Designing a minibinder against a bacterial methylated-DNA--protein-cysteine methyltransferase

We start with an 82-residue minibinder, built from strands and a helix, that the model cannot place on its target with any confidence. That target is a bacterial methylated-DNA--protein-cysteine methyltransferase, a DNA repair protein.

Target sequence: MKVIFTSFDSSIGTILLAATSYGLCRLAVSEDMKGFKTELSDTYKTDIVRNNGLLESAAEEIKEYLNGIPVKFKYKLDIKGTSFQRKVWNVLLKIPFGKTLSYKDVAQRINMPLASRAVGNACSRNLLPIIIPCHRVVSSDGCLGGYSSGIEIKKKLLEIEGISLR

Starting binder: MKYKPKFELLPIIAIERAIFYVILRDRKTGREKDFIAKLKNGEFVVLDEDDEEYKFEKEDFEILKEVYEKAWEKYKKEYGLR

Backbone model:
Amino acid sequence: MKVIFTSFDSSIGTILLAATSYGLCRLAVSEDMKGFKTELSDTYKTDIVRNNGLLESAAEEIKEYLNGIPVKFKYKLDIKGTSFQRKVWNVLLKIPFGKTLSYKDVAQRINMPLASRAVGNACSRNLLPIIIPCHRVVSSDGCLGGYSSGIEIKKKLLEIEGISLR
Amino acid sequence: MKYKPKFELLPIIAIERAIFYVILRDRKTGREKDFIAKLKNGEFVVLDEDDEEYKFEKEDFEILKEVYEKAWEKYKKEYGLR
Repeated sequence: MKVIFTSFDSSIGTILLAATSYGLCRLAVSEDMKGFKTELSDTYKTDIVRNNGLLESAAEEIKEYLNGIPVKFKYKLDIKGTSFQRKVWNVLLKIPFGKTLSYKDVAQRINMPLASRAVGNACSRNLLPIIIPCHRVVSSDGCLGGYSSGIEIKKKLLEIEGISLR
Repeated sequence: MKYKPKFELLPIIAIERAIFYVILRDRKTGREKDFIAKLKNGEFVVLDEDDEEYKFEKEDFEILKEVYEKAWEKYKKEYGLR
């Protein structure tokens, strides 16, 4: 299996983006290129090769989103995750630009209404932030909650979408 | 000489009725792996990210089973289940 990646600067920091032949598999907001590539090589047991050209269109969609454009990301996703994580992430993918759900709302939508804490953990394990919009999940009182890429990045993404929090 | 488990078990998280989210930290690398612990046909199983039963060393599996059983009993008491 081949894994390709690209990197680019953005208003929220350096974006690292990777894909397998089956789709996008990892997005990180990080300057730690070595850590990013090590994580991927351990997961996929292969060398990780830069290919900016093959990922150019995906990178441009992310840049458009970061400029405030409601983008429908067109790329297939190839994400490893438990059955529970995948149920959560599928609900997140349906949250429209500019809208939020609470952790409890997500738990109810997957028919596991007592699982809001586990939903929060699954959100923190999101391998494709921005594309899978875990930043759109907030506490039921309207507070931010946590975020896998840090609370400051979550604030910026919500601001980009015009979402006001309490 | 005492065999050390490969994984450190992070706090187990209830999902729903006998289904738990499990995070294991590899003691050598520090990397975390996520699993689902549940009963399948009455038997304790731990499923990986591909929904396949993960092959643990005996020592890791027995620790997980013990922690799971205690967590499930605690959950049943907390929610008034039998």

All the structures and binding effects we discuss are computed, not measured. Each mutant is made from the best design so far, which we call the parent, and is compared with it. Mutations are always in the binder.

1. We begin with p.Asp34Gln and p.Ile36Thr in the third strand, p.Asp51Glu in a loop and p.Tyr75Phe in the helix. With the parent's position uncertain, none of the old residues has a known partner. This mutant is a poorer predicted binder. It finds no reliable position either, so contacts cannot explain the difference, and we keep the starting design.

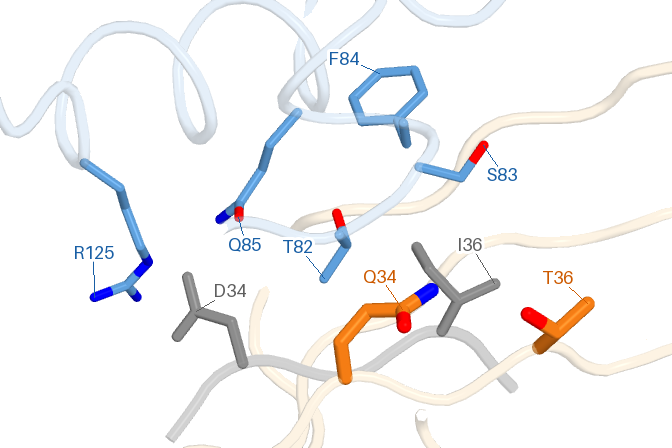
The p.Asp34Gln and p.Ile36Thr mutations near target Thr82, Phe84, Gln85 and Arg125, with old side chains in gray, new ones in orange and target residues in blue. These views use one predicted model apiece and draw its polar contacts as dashes; the description keeps to bonds found in a majority of the models.

2. Next come p.Glu32Arg, p.Asp34Glu and p.Ile36Ser, at alternating third-strand positions with no established contacts. The mutant ranks worse and is set aside. Alternating side chains usually point the same way, so this strand face becomes more positive and less hydrophobic, but without a dependable pose we cannot say which change matters.

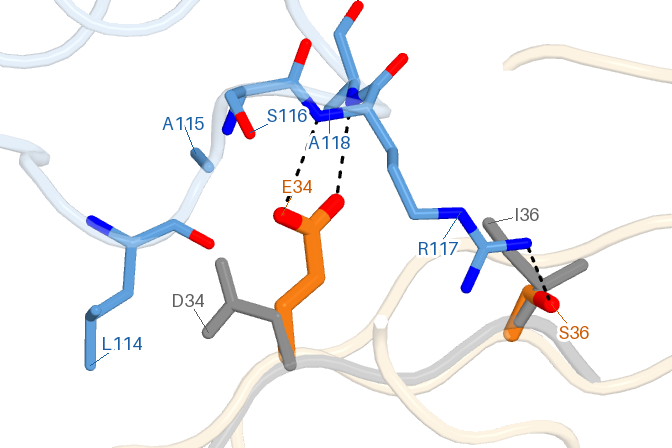
The p.Asp34Glu and p.Ile36Ser mutations near target Leu114, Arg117 and Ala118, with the two designs superimposed.

3. Now we combine p.Ile13Arg in the first strand, p.Phe35Lys in the third and p.Asp50Ser in a loop, again with no known partners to lose. By the model, the mutant is less likely to bind. It trades hydrophobic side chains for long positive ones, but its placement remains uncertain and offers no explanation. The parent stays.

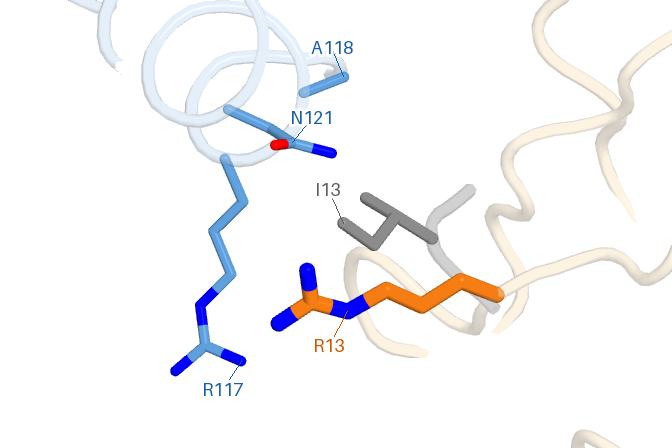
The p.Ile13Arg mutation with target Arg117, Ala118 and Asn121.

4. Here is a single mutation, p.Ile23Tyr, at a second-strand position whose contacts are undefined. It is predicted to be damaging, and we drop it. Tyrosine is bulkier than isoleucine and adds a hydroxyl, but the binder still does not settle, so we cannot point to a clash.

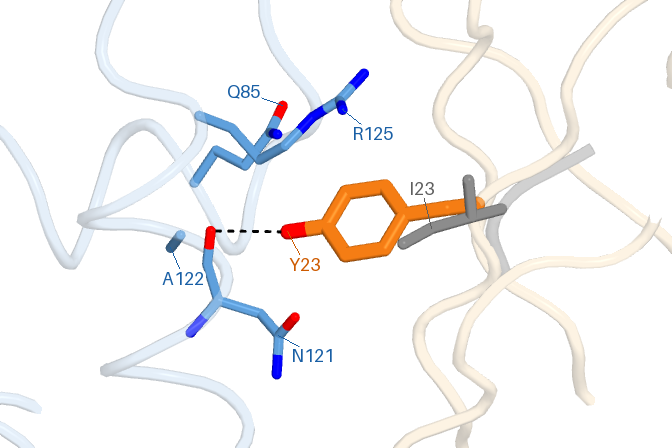
The p.Ile23Tyr mutation with target Gln85, Asn121, Ala122 and Arg125.

5. We try p.Tyr21Phe in the second strand with p.Glu32Lys, p.Asp34Asn and p.Ile36Lys in the third, none at a position with an assigned partner. The result is a poorer predicted binder, also discarded. No trustworthy pose emerges. Like mutant 2, it makes the third strand more positive, which hints that this charge is unwelcome, though neither mutant isolates the effect.

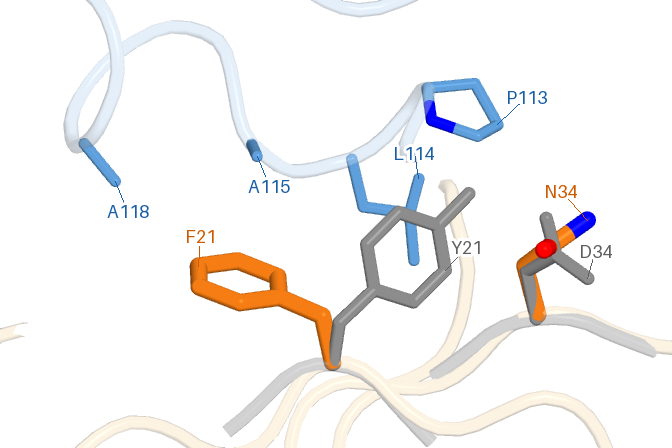
The p.Tyr21Phe and p.Asp34Asn mutations near target Pro113, Leu114, Ala115 and Ala118, with the two designs superimposed.

6. We return to the binder's Ile23, still without a defined contact, and make p.Ile23Gln. This mutant ranks worse, leaving the parent unchanged. Glutamine can both donate and accept hydrogen bonds, but alone it does not give the binder a definite place on the target.

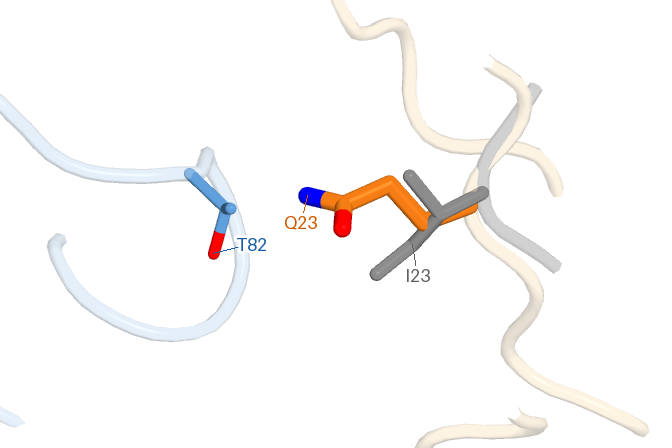
The p.Ile23Gln mutation and target Thr82, with the two designs superimposed.

7. Now p.Ile23Gln comes with p.Tyr21Glu on the same strand, p.Asp50Asn in a loop and p.Tyr79Gln in the helix. None of the old residues has a known partner. The combination is a better predicted binder and becomes the parent. We now have a pose to read: the binder's Glu21 hydrogen-bonds to target Gln85, and its Gln23 lies against target Arg125, while its Asn50 and Gln79 make no consistent contact. Since p.Ile23Gln alone ranks worse, the gain needs at least one of its companions. Glu21 is a plausible candidate, because its carboxylate suits a polar partner, but it is not tested separately.

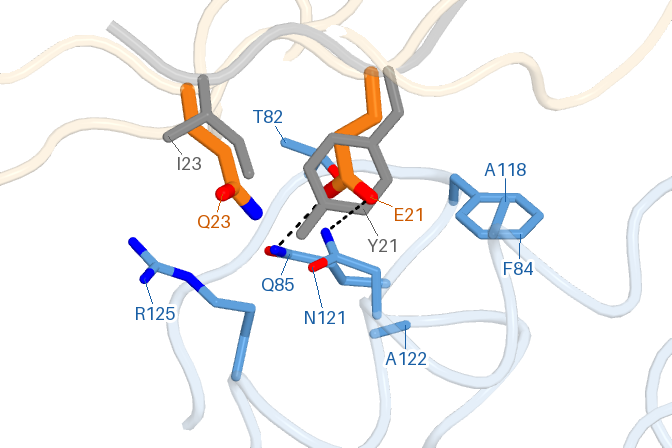
The p.Tyr21Glu and p.Ile23Gln mutations with target Thr82, Phe84, Gln85, Asn121 and Arg125.

8. On this parent we make p.Ala14Trp, p.Glu21Leu and p.Glu49Leu. The binder's Ala14, in the first strand, only grazes target Ala118, and its Glu21 bonds to target Gln85. Its loop residue Glu49 rests against target Lys80 and Gly81, forms a salt bridge with that lysine and has a backbone hydrogen bond with target Arg86. The mutant is far less likely to bind, by the model, and is dropped. The defined pose disappears. Leucine cannot replace a carboxylate's polar bonds, and tryptophan may be too large for its spot, but we cannot divide the blame.

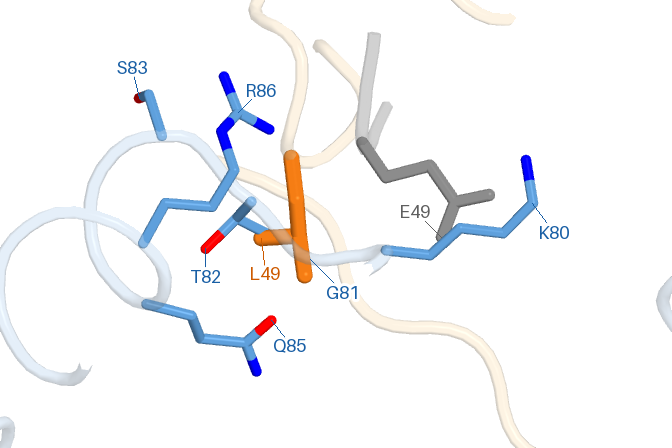
The p.Glu49Leu mutation near target Lys80, Gly81 and Arg86, with the two designs superimposed.

9. We turn to the helix with p.Tyr75Leu, where the tyrosine just brushes target Leu114. The mutation is predicted to be tolerated, ranking about level with the parent, which we retain. The new leucine has no lasting contact with the target, suggesting that the tyrosine's light touch contributes little in this parent.

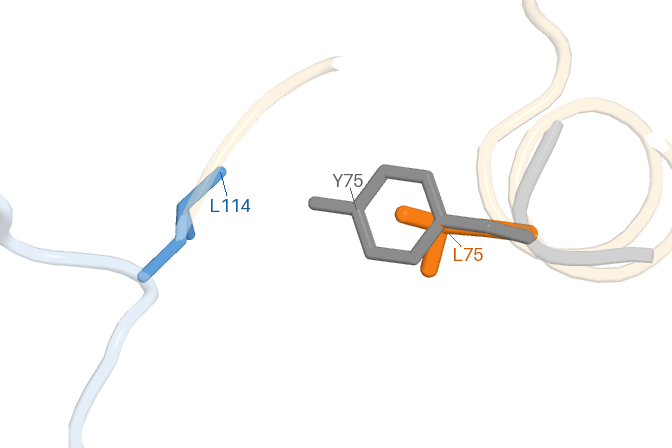
The p.Tyr75Leu mutation beside target Leu114.

10. Next is p.Pro11Glu, in the first strand, where the proline makes no regular contact with the target. This is predicted to be advantageous, and the mutant takes over as parent. The new glutamate lightly touches target Arg117 and Asn121. Elsewhere, the binder's Glu21 gains close contact with target Thr82 and Gln85, while its Asp51 loses a hydrogen bond to target Ser83 and its Arg31 comes near the like-charged target Lys45. The benefit may come from putting negative charge near an arginine, or from removing proline, whose backbone lacks the hydrogen-bond donor that strands commonly use.

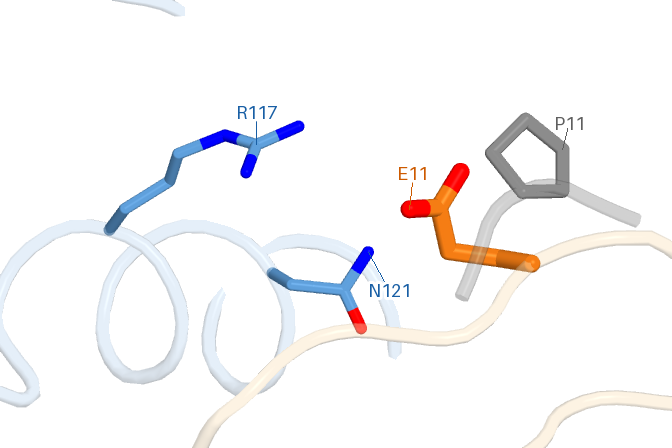
The p.Pro11Glu mutation with target Arg117 and Asn121.

11. We pair p.Glu21Leu with p.Tyr75Glu. The binder's Glu21 now hydrogen-bonds to target Thr82 and sits against both that residue and target Gln85; its Tyr75 skims target Leu114. The mutant ranks far worse, so the parent stands. Once again the model cannot place the binder. Both mutants carrying Leu21 lose the pose, which suggests that the glutamate is an anchor, although putting a charge beside the target's leucine could also hurt here.

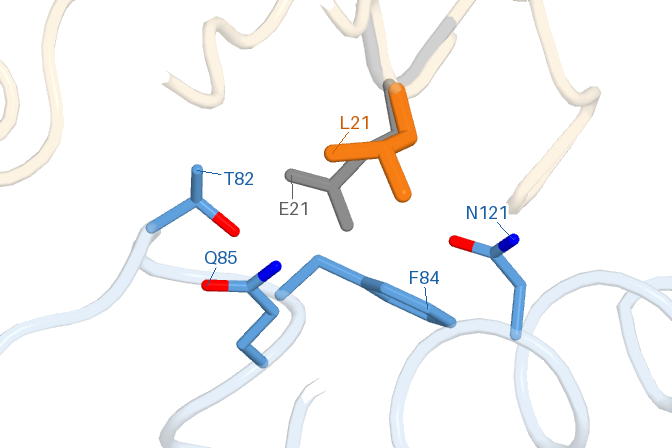
The p.Glu21Leu mutation near target Thr82, Phe84 and Gln85, with the two designs superimposed.

12. Now we make p.Ile15Leu and p.Glu21Tyr. The binder's Ile15, in the first strand, leans on target Phe84, and its Glu21 engages target Thr82 and Gln85 as before. We get a poorer predicted binder and do not keep it. The pose shifts: binder Leu15 reaches target Phe84 and Ala118, but binder Tyr21 finds no stable partner. The binder's Gln23 also loses its hydrogen bond to target Asn121 and its contact with target Arg125, and its Arg31 leaves target Asp42. Losing Glu21 is again the likely cause, though the leucine may help displace the binder.

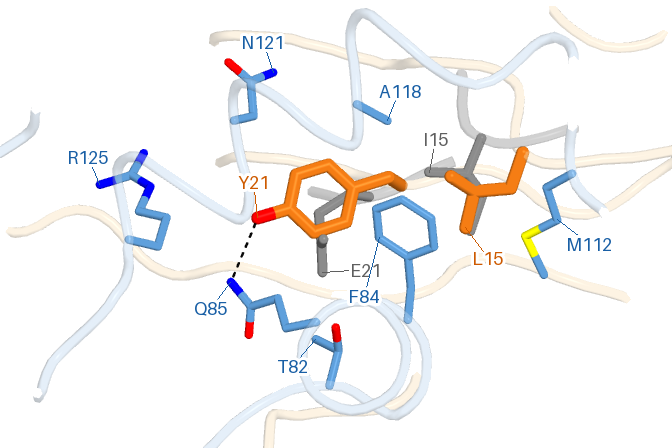
The p.Glu21Tyr and p.Ile15Leu mutations with target Thr82, Phe84, Gln85, Met112 and Ala118.

13. The next pair is p.Ile13Val and p.Ile19Gln. The binder's Ile13 nestles against target Arg117, Ala118 and Asn121, whereas its Ile19, in the second strand, has no persistent contact. By the model, this mutant is more likely to bind, and it becomes the parent. Valine keeps the same partners, and the new glutamine stays clear of the target. Binder Glu21 trades its packing against target Gln85 for Phe84, and binder Arg31 moves away from target Asp42 and Lys45. The smaller valine may fit this target helix more comfortably, but either mutation could be responsible.

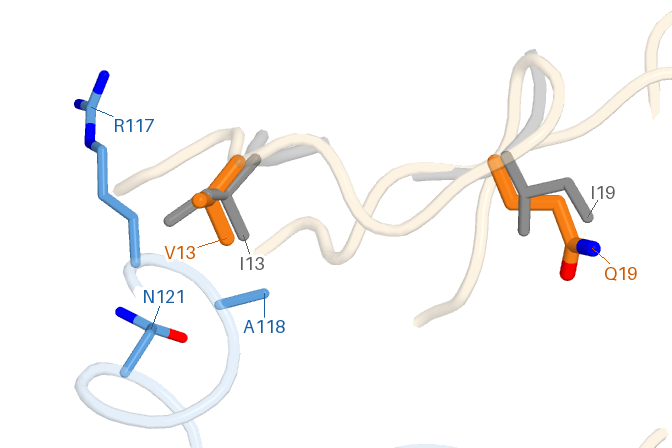
The p.Ile13Val and p.Ile19Gln mutations, with target Arg117, Ala118 and Asn121.

14. We move to the loops with p.Tyr3Phe, p.Pro5Glu and p.Ala18Gly, where none of the old residues consistently meets the target. The mutant ranks better, and we carry all three forward. The new residues make no steady contact either. However, binder Glu49 gains a backbone-to-backbone hydrogen bond with target Gly81 while losing its bond to target Arg86. Binder Tyr75 now lies against target Leu114 and hydrogen-bonds to its backbone. The effect is presumably indirect, perhaps through loop changes that adjust how the binder sits.

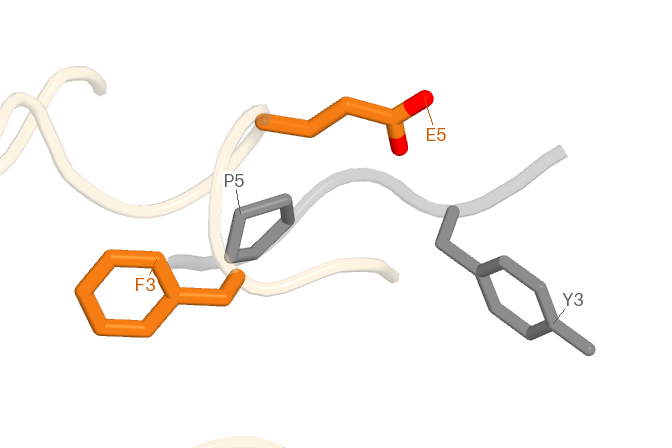
The p.Tyr3Phe and p.Pro5Glu mutations, with the two designs superimposed and no target residue near enough to be drawn.

15. We combine p.Leu39Glu in the third strand with p.Val67Ala and p.Tyr75His in the helix. Only the tyrosine regularly meets the target, through its packing and hydrogen bond with target Leu114. The set is predicted to be advantageous and is kept. Histidine still rests its ring on that leucine but lacks the hydrogen bond, so the bond appears dispensable. The other new residues remain off the interface, and the contacts do not explain the gain.

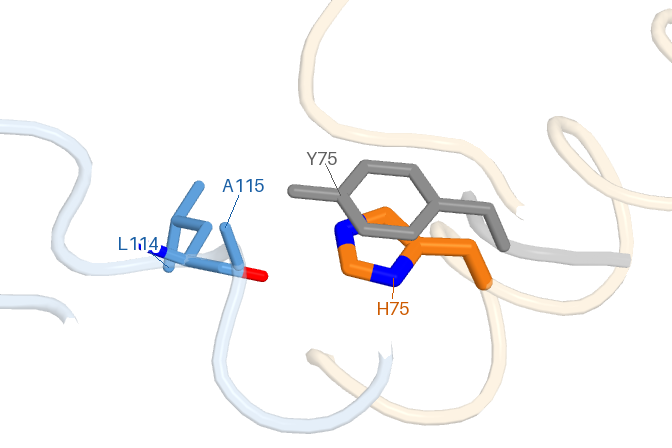
The p.Tyr75His mutation with target Leu114 and Ala115.

Mutant 15 is the best design overall, carrying the mutations from mutants 7, 10, 13, 14 and 15. It ranks far better than the start, and the model is confident in its interface.

Final binder: MKFKEKFELLEIVAIERGQFEVQLRDRKTGREKDFIAKEKNGEFVVLDENDEEYKFEKEDFEILKEAYEKAWEKHKKEQGLR

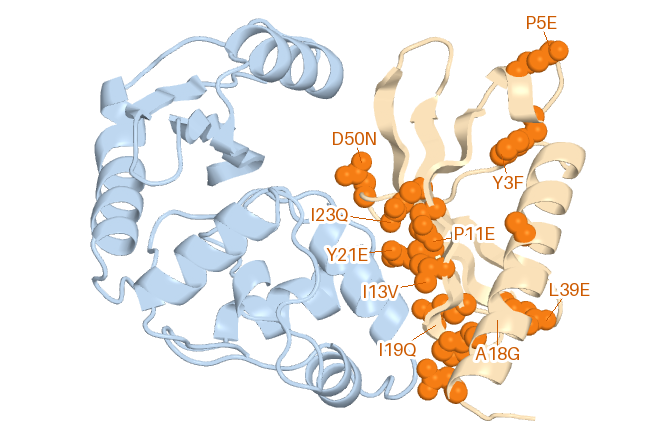
The whole final complex, with the target in pale blue, the binder in pale orange and side chains that differ from the start as orange spheres.

So what does this target want? The predictions favor a binder whose strands present a mix of polar and modest hydrophobic side chains. The best-supported choice is glutamate at binder position 21, which hydrogen-bonds to target Thr82 and lies against target Phe84. Beside it, binder Gln23 hydrogen-bonds to target Asn121 and rests on target Arg125, though it ranks worse when introduced alone.

Branched hydrophobic residues supply much of the packing. Binder Ile15 and Ile36 cover target Phe84, also reaching target Met112 and Thr82 respectively, and binder Val13 fits against target Arg117, Ala118 and Asn121. At the edge, binder His75, Gln79 and Leu81 gather around target Leu114, while binder Glu49 holds the target's Lys80 and Gly81 loop through packing and a backbone hydrogen bond.

The target's arginines are matched by acids. Binder Glu32 and Asp34 form salt bridges with target Arg125, binder Asp51 with target Arg86, and binder Glu78 with target Arg117; the binder's Asp34 also hydrogen-bonds to target Gln85. Glutamate is favored over proline at binder position 11, although it is not among the final interface contacts. Binder Arg31 is a compromise, bonding to the backbone of target Asp42 while sitting near the positive target Lys45.

The predictions argue against leucine or tyrosine at binder position 21. More tentatively, they disfavor positive residues at 13, 32 and 36, and removing the acids at 34 and 49. All of these warnings come from combined mutations, so they describe patterns in the model's preferences that have yet to be isolated or measured.